Researcher: The target is bacterial small ribosomal subunit protein bS16: MLKIRLRRVGAKNQPSYRVVVADARSPRDGRFVETIGHYNPRTDPPTVVIRPERAIYWLGQGAQPTKTAKRLLERTGILDMFQQVKAGASLEEVLAAAKEAEAKRLAEEAAAAEEVEEEAAPVPPEELPIAELGLSPRVVKALEEAELATAGDLLNLLAKGDAELLAVPGFGGKALEEVKEALRQRGLIEG

The starting nanobody, numbered sequentially, is: QVQLVESGGGSVQAGGSLRLSCAASGSIPFIPTLGWFRQAPGKEREGVAALLSVYDSAYYADSVKGRFTVSLDNAKNTVYLQMNSLKPEDTALYYCAARLHQLRGGSLERIFSYWGQGTQVTVSA

A model of the two together, with the target as the first chain:
């Protein structure tokens, strides 16, 4: 009898799991037929990844999920996909619909990306304050006195040529190279 | 836990090519969805392409279809965006973002949890 179950692969007290298909007689840490996914409860949100085509195949072969594996299959929508296939839907059509739904989520995430709640997490690089570029305090002060507040302001001036930054009072060739290196390390200009 | 770092941006003439990289660090053996987004000044951010790894598939916006390709190097934990036949309207700040789960329902269904800082692409006429 085949089972879909979790196989622990994380360090002691730091559990991480592979979702595997294995013979019920095999030890939990022993041989398995196929790895079909990954579960890491330590990430936020938790990492839950299961290959839908492979899970549906093994469910169709009679593999029985453990309670925890079944919950993951439910939470990812894969068990619902399997029920559609059992009811006569083609696997290809079910997978295509799931892929299309994922593409729609990409489009919705782009629209929602301007939503501003607290996570203040991804700051577009051109809005990054110059104080966070790792520049020396003297360089930061010179740029602030010239009313250059963000990495985007620096990029705009550099697009016009180095002379614009070199014209900033108190800003010389060494400071220019410091700015360029900081921007290079963030991938904002070519190396 | 997870950091994404973009690289490969730069300036290129129309018709040229660039390859963006998104390197993931941390214990991430598999990224089910990695999206590429872009934002030009004064415009809304838009989704450009995505690697849909659990389906062995990729998504592309109509504006880049046929010109852009997403690929994965598992050995380097790096996703690439190959951009060919670049046009001035492709000028934007390009971001990668990752979703490490396939959970359905709730607010988490729509949110990429990890974002890079972005890399600028400028295409001159």

Modeller: All structures and binding outcomes here are computed, not measured.

Researcher: Does lysine in place of the binder's Tyr55, in CDR2, favour binding or disfavour it?

Modeller: It strongly disfavours predicted binding. Tyrosine rests against target Pro52, Leu95, Ala98 and Lys99, whereas the variant cannot be placed reliably. A flexible, charged chain probably suits this largely nonpolar patch less than a ring does.

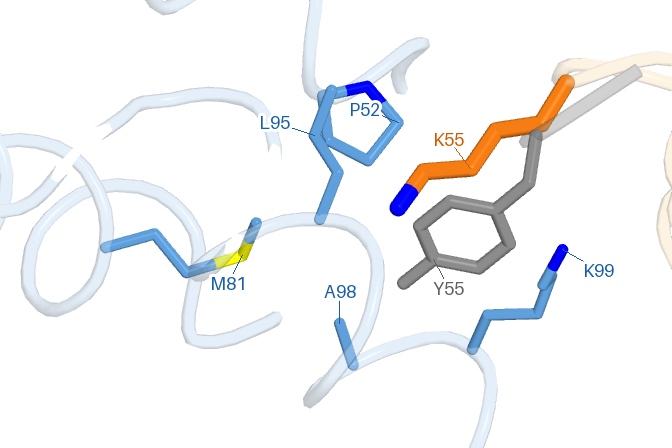
Lysine (orange) in place of Tyr55 (gray), laid on the starting pose, with target Pro52, Leu95, Ala98 and Lys99 (blue). Here and below, any dashes link polar atoms that lie close in one sampled model; a bond that most other predictions lack is treated as absent in the text.

Researcher: With serine in place of Thr33 in CDR1 and methionine in place of Leu108 in CDR3, is the nanobody going to bind worse?

Modeller: Yes, worse, by prediction. Serine hydrogen-bonds to target Glu102, but methionine loses leucine's light touch on target Pro45, and some packing against target Leu106 and Ala113 disappears. Neither substitution can be blamed alone.

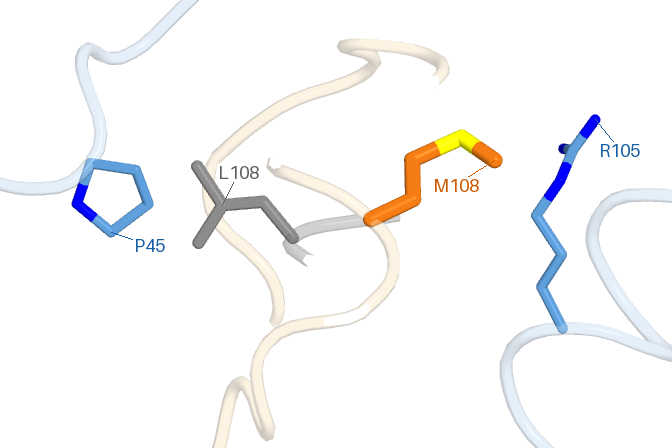
Methionine in place of Leu108, with target Pro45 and Arg105.

Researcher: With glutamine in place of Tyr55 and arginine in place of CDR3's Gln102, would the binder lose grip?

Modeller: Yes, its predicted grip would loosen greatly, leaving no dependable pose. Besides the tyrosine ring, it gives up a glutamine that nestles against target Val49, Ile50 and Thr76 and hydrogen-bonds to the target backbone. Arginine may fit poorly there.

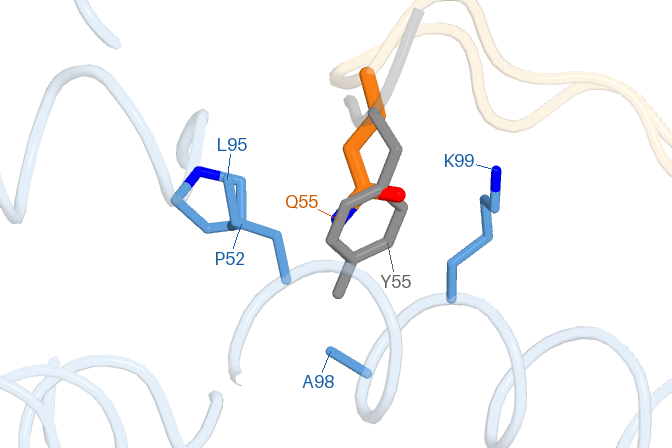
Glutamine in place of Tyr55, laid on the starting pose, with target Pro52, Leu95, Ala98 and Lys99.

Researcher: Do leucine in place of CDR1's Phe30 and phenylalanine in place of CDR3's Leu100 improve binding?

Modeller: No, the prediction is roughly neutral, so the start remains the parent sequence. Position 30 loses packing on target Val49, while position 100 gains it on target Thr47 and keeps its backbone hydrogen bond to target Val48. The effects may cancel.

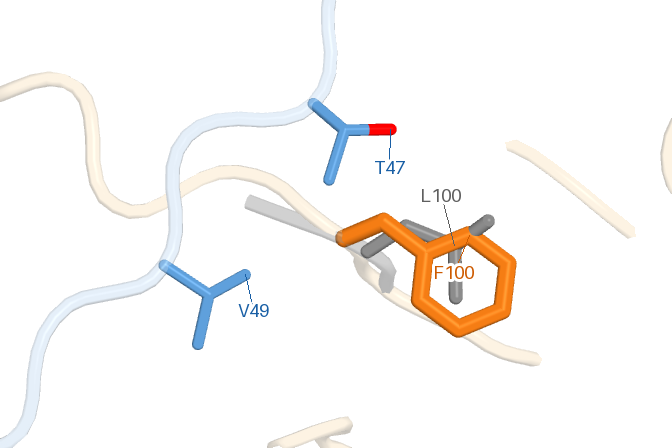
Phenylalanine in place of Leu100, with target Thr47 and Val49.

Researcher: Do valine in place of Leu100 and threonine in place of His101 make this a weaker binder?

Modeller: No, a stronger one as modelled, and both enter the parent sequence. Valine keeps the backbone bond to target Val48. Histidine lay against target Pro45 and Val48; threonine retains Pro45 and hydrogen-bonds to the backbone of target Pro46. Both newcomers are beta-branched, which may suit pairing with a target strand.

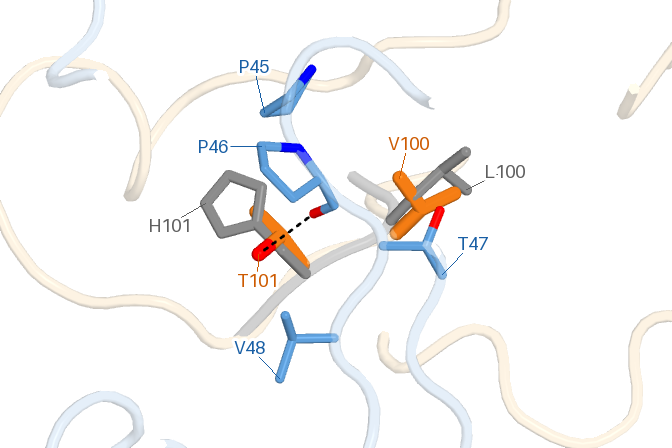
Valine in place of Leu100 and threonine in place of His101, with target Pro45 through Val48.

Researcher: In CDR3, do asparagine in place of Arg99 and lysine in place of Phe112 favour binding or disfavour it?

Modeller: They heavily disfavour predicted binding, and no trustworthy pose emerges. Arginine formed a salt bridge with target Glu102, despite lying near target Arg105, and phenylalanine covered target Leu106 and Glu109. Either loss could be responsible.

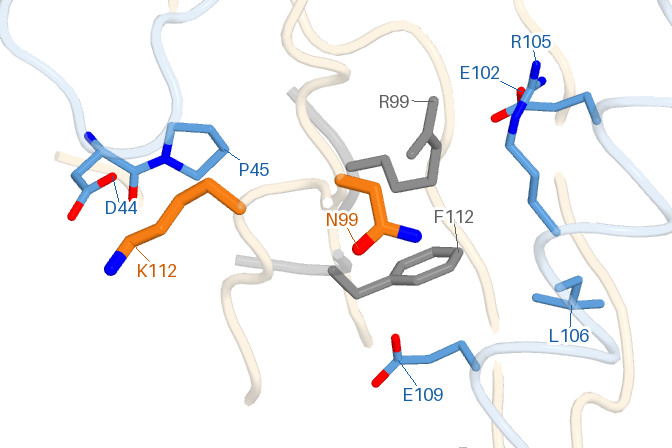
Asparagine in place of Arg99 and lysine in place of Phe112, laid on the parent's pose, with target Glu102, Arg105, Leu106 and Glu109.

Researcher: With leucine in place of Ile111 and alanine in place of Ser113, also in CDR3, is it going to bind worse?

Modeller: No, it is expected to bind better, and both carry forward. Isoleucine only grazed target Glu109, and serine target Pro45. Both new side chains settle against Pro45, whose ring plausibly prefers nonpolar neighbours.

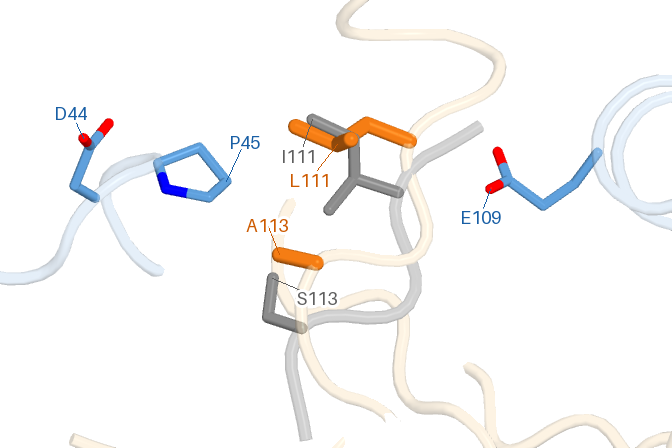
Leucine in place of Ile111 and alanine in place of Ser113, with target Asp44, Pro45 and Glu109.

Researcher: Would valine in place of CDR1's Pro32 cost it grip?

Modeller: No, its modelled grip would tighten, and valine joins the parent sequence. Proline leaned on target Val49; valine merely brushes target Val48, Val49 and Glu102. Elsewhere, binder Arg99 meets target Arg105 and binder Arg104 bonds to the backbone of target Glu74, but other packing goes. The contacts offer no clear explanation.

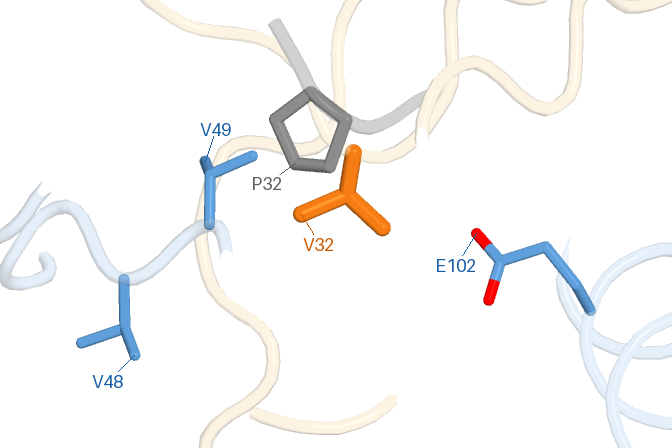
Valine in place of Pro32, with target Val48, Val49 and Glu102.

Researcher: Do phenylalanine in place of that Val32 and glutamine in place of CDR3's Leu103 improve binding?

Modeller: No, predicted binding becomes far worse, and the pose moves. Phenylalanine presses on target Glu102, while glutamine keeps leucine's contact with target Arg75 but loses target Pro46 and Val48. Added bulk, lost nonpolar packing or both may displace the binder.

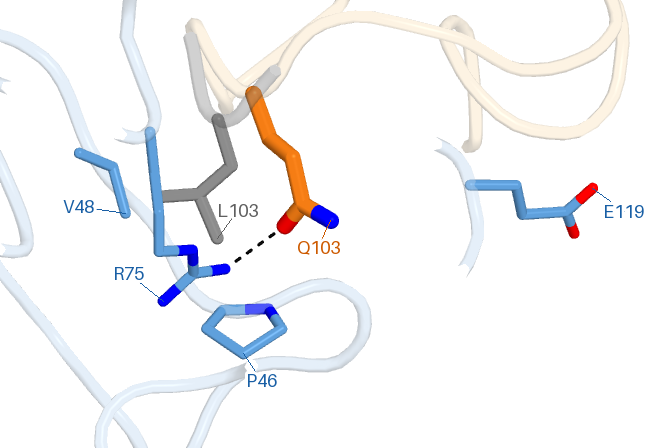
Glutamine in place of Leu103, with target Pro46, Val48 and Arg75.

Researcher: Does aspartate in place of Leu103, alone, make it a weaker binder?

Modeller: No, computed binding is about unchanged, and the parent sequence keeps leucine. Aspartate loses target Pro46 but retains Val48 and forms a salt bridge with target Arg75, which may compensate. So this position can tolerate a polar residue.

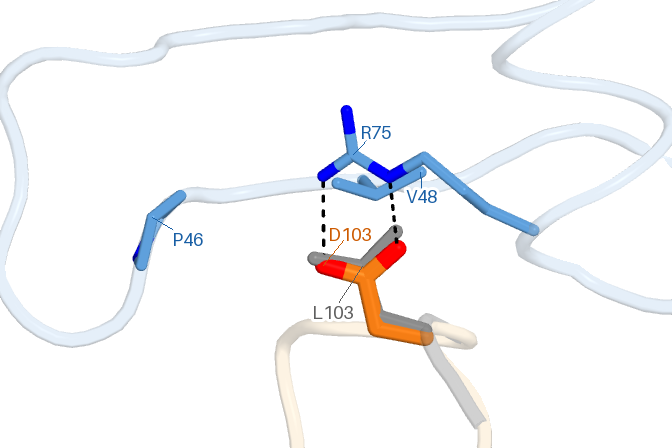
Aspartate in place of Leu103, with target Pro46, Val48 and Arg75.

Researcher: Does aspartate in place of binder Tyr55 favour binding or disfavour it?

Modeller: It sharply disfavours modelled binding. Aspartate finds no lasting contact to replace the ring's packing, and the binder shifts. With either charge faring badly here, losing the aromatic surface is the likelier cause.

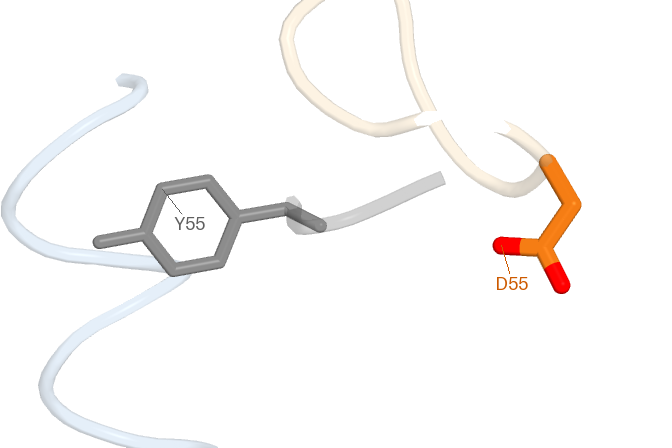
Aspartate in place of Tyr55, with the parent binder laid on the variant's pose.

Researcher: With isoleucine in place of Phe30 and phenylalanine in place of CDR2's Ala50, is the nanobody going to bind worse?

Modeller: Yes, much worse, by prediction. Isoleucine preserves contact with target His38 and Val49. Alanine touched target Leu106, and phenylalanine also reaches Ala107, but the binder moves and its Thr33 and Leu52 leave target Glu102. The larger ring may act as a wedge, though this round does not isolate it.

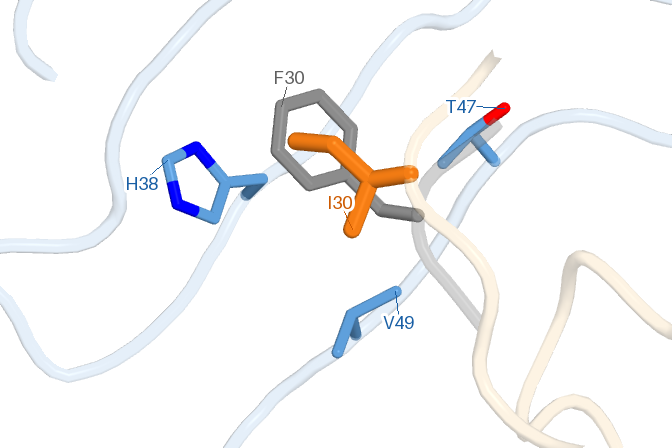
Isoleucine in place of Phe30, with target His38, Thr47 and Val49.

Researcher: With leucine in place of CDR2's Ser53, would it lose grip?

Modeller: No, its predicted grip would tighten, and this becomes the parent sequence. Serine scarcely reached target Arg51; leucine hydrogen-bonds to it through its own backbone, and binder Pro29 gains a bond to target His38. Some packing is lost elsewhere, so the benefit may come from how the loop sits.

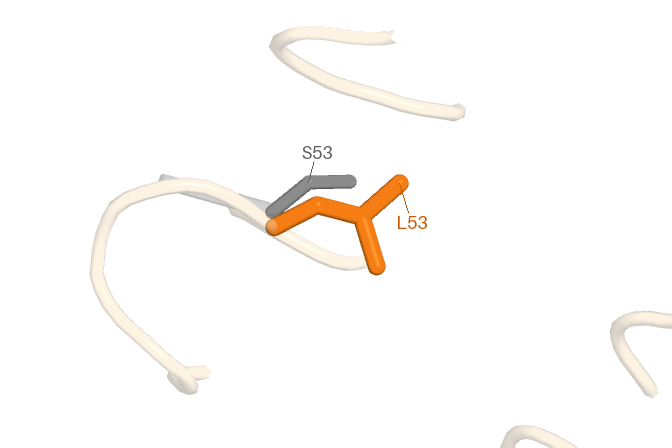
Leucine in place of Ser53.

Researcher: Do proline in place of Arg104 and alanine in place of Glu109, both in the binder's CDR3, improve binding?

Modeller: No, they worsen predicted binding. Arginine bonded to the backbone of target Glu74 and Arg75, lay along Thr76 and Gly77, and paired with Asp80. Proline, lacking both charge and a backbone NH, only skims Arg75. Binder position 109 hardly engages the target either way, making proline the likelier cause.

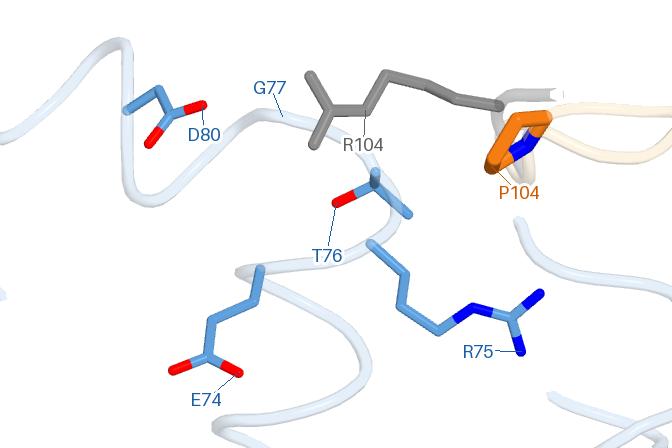
Proline in place of Arg104, with target Glu74 through Gly77 and Asp80.

Researcher: Do leucine in place of Val100 and leucine in place of Gln102 make it a weaker binder?

Modeller: Yes, far weaker as modelled, with an altered pose. Both keep their backbone bonds to target Val48, and position 102 keeps its packing, but leucine cannot supply glutamine's side-chain hydrogen bond to target Ile50. That probably matters, although the reversion at 100 may contribute.

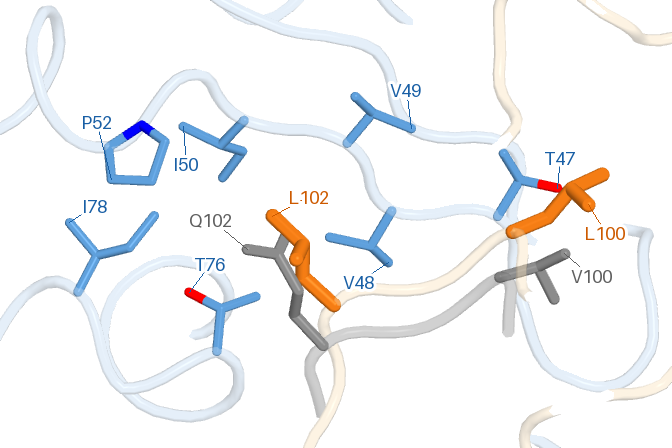
Leucine in place of both Val100 and Gln102, with target Thr47 through Ile50 and Thr76.

Researcher: Which design is best overall?

Modeller: The one carrying Val32, Leu53, Val100, Thr101, Leu111 and Ala113, with a confidently modelled interface and far better predicted binding than the start: QVQLVESGGGSVQAGGSLRLSCAASGSIPFIVTLGWFRQAPGKEREGVAALLLVYDSAYYADSVKGRFTVSLDNAKNTVYLQMNSLKPEDTALYYCAARVTQLRGGSLERLFAYWGQGTQVTVSA

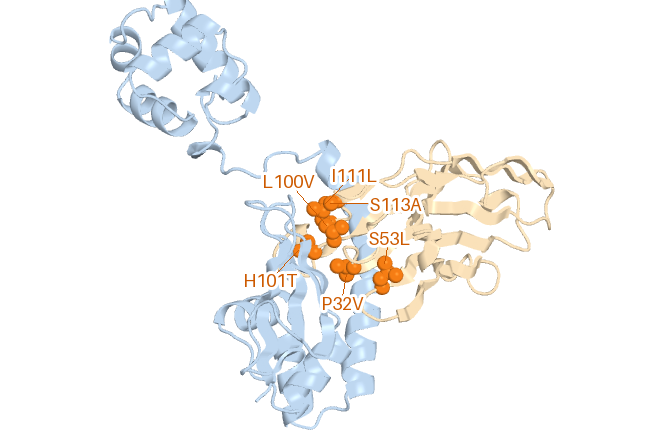
The final complex, target pale blue and binder pale orange, with substituted side chains as orange spheres.

Researcher: What does this target want from a binder?

Modeller: The predictions favour a CDR3 that pairs with the target strand around Val48, using beta-branched residues at 100 and 101 and a hydrogen-bonding glutamine at 102. They favour an aromatic ring at binder position 55, nonpolar side chains at 111 and 113, valine at 32 and leucine at 53. Paired substitutions also suggest keeping binder Arg99 and Arg104 for target Glu102 and Asp80, and binder Phe112 against target Leu106. Binder position 103 accepts leucine or aspartate. The predictions argue against charge at 55 and, less certainly, against bulky rings at 32 or 50 and proline at 104.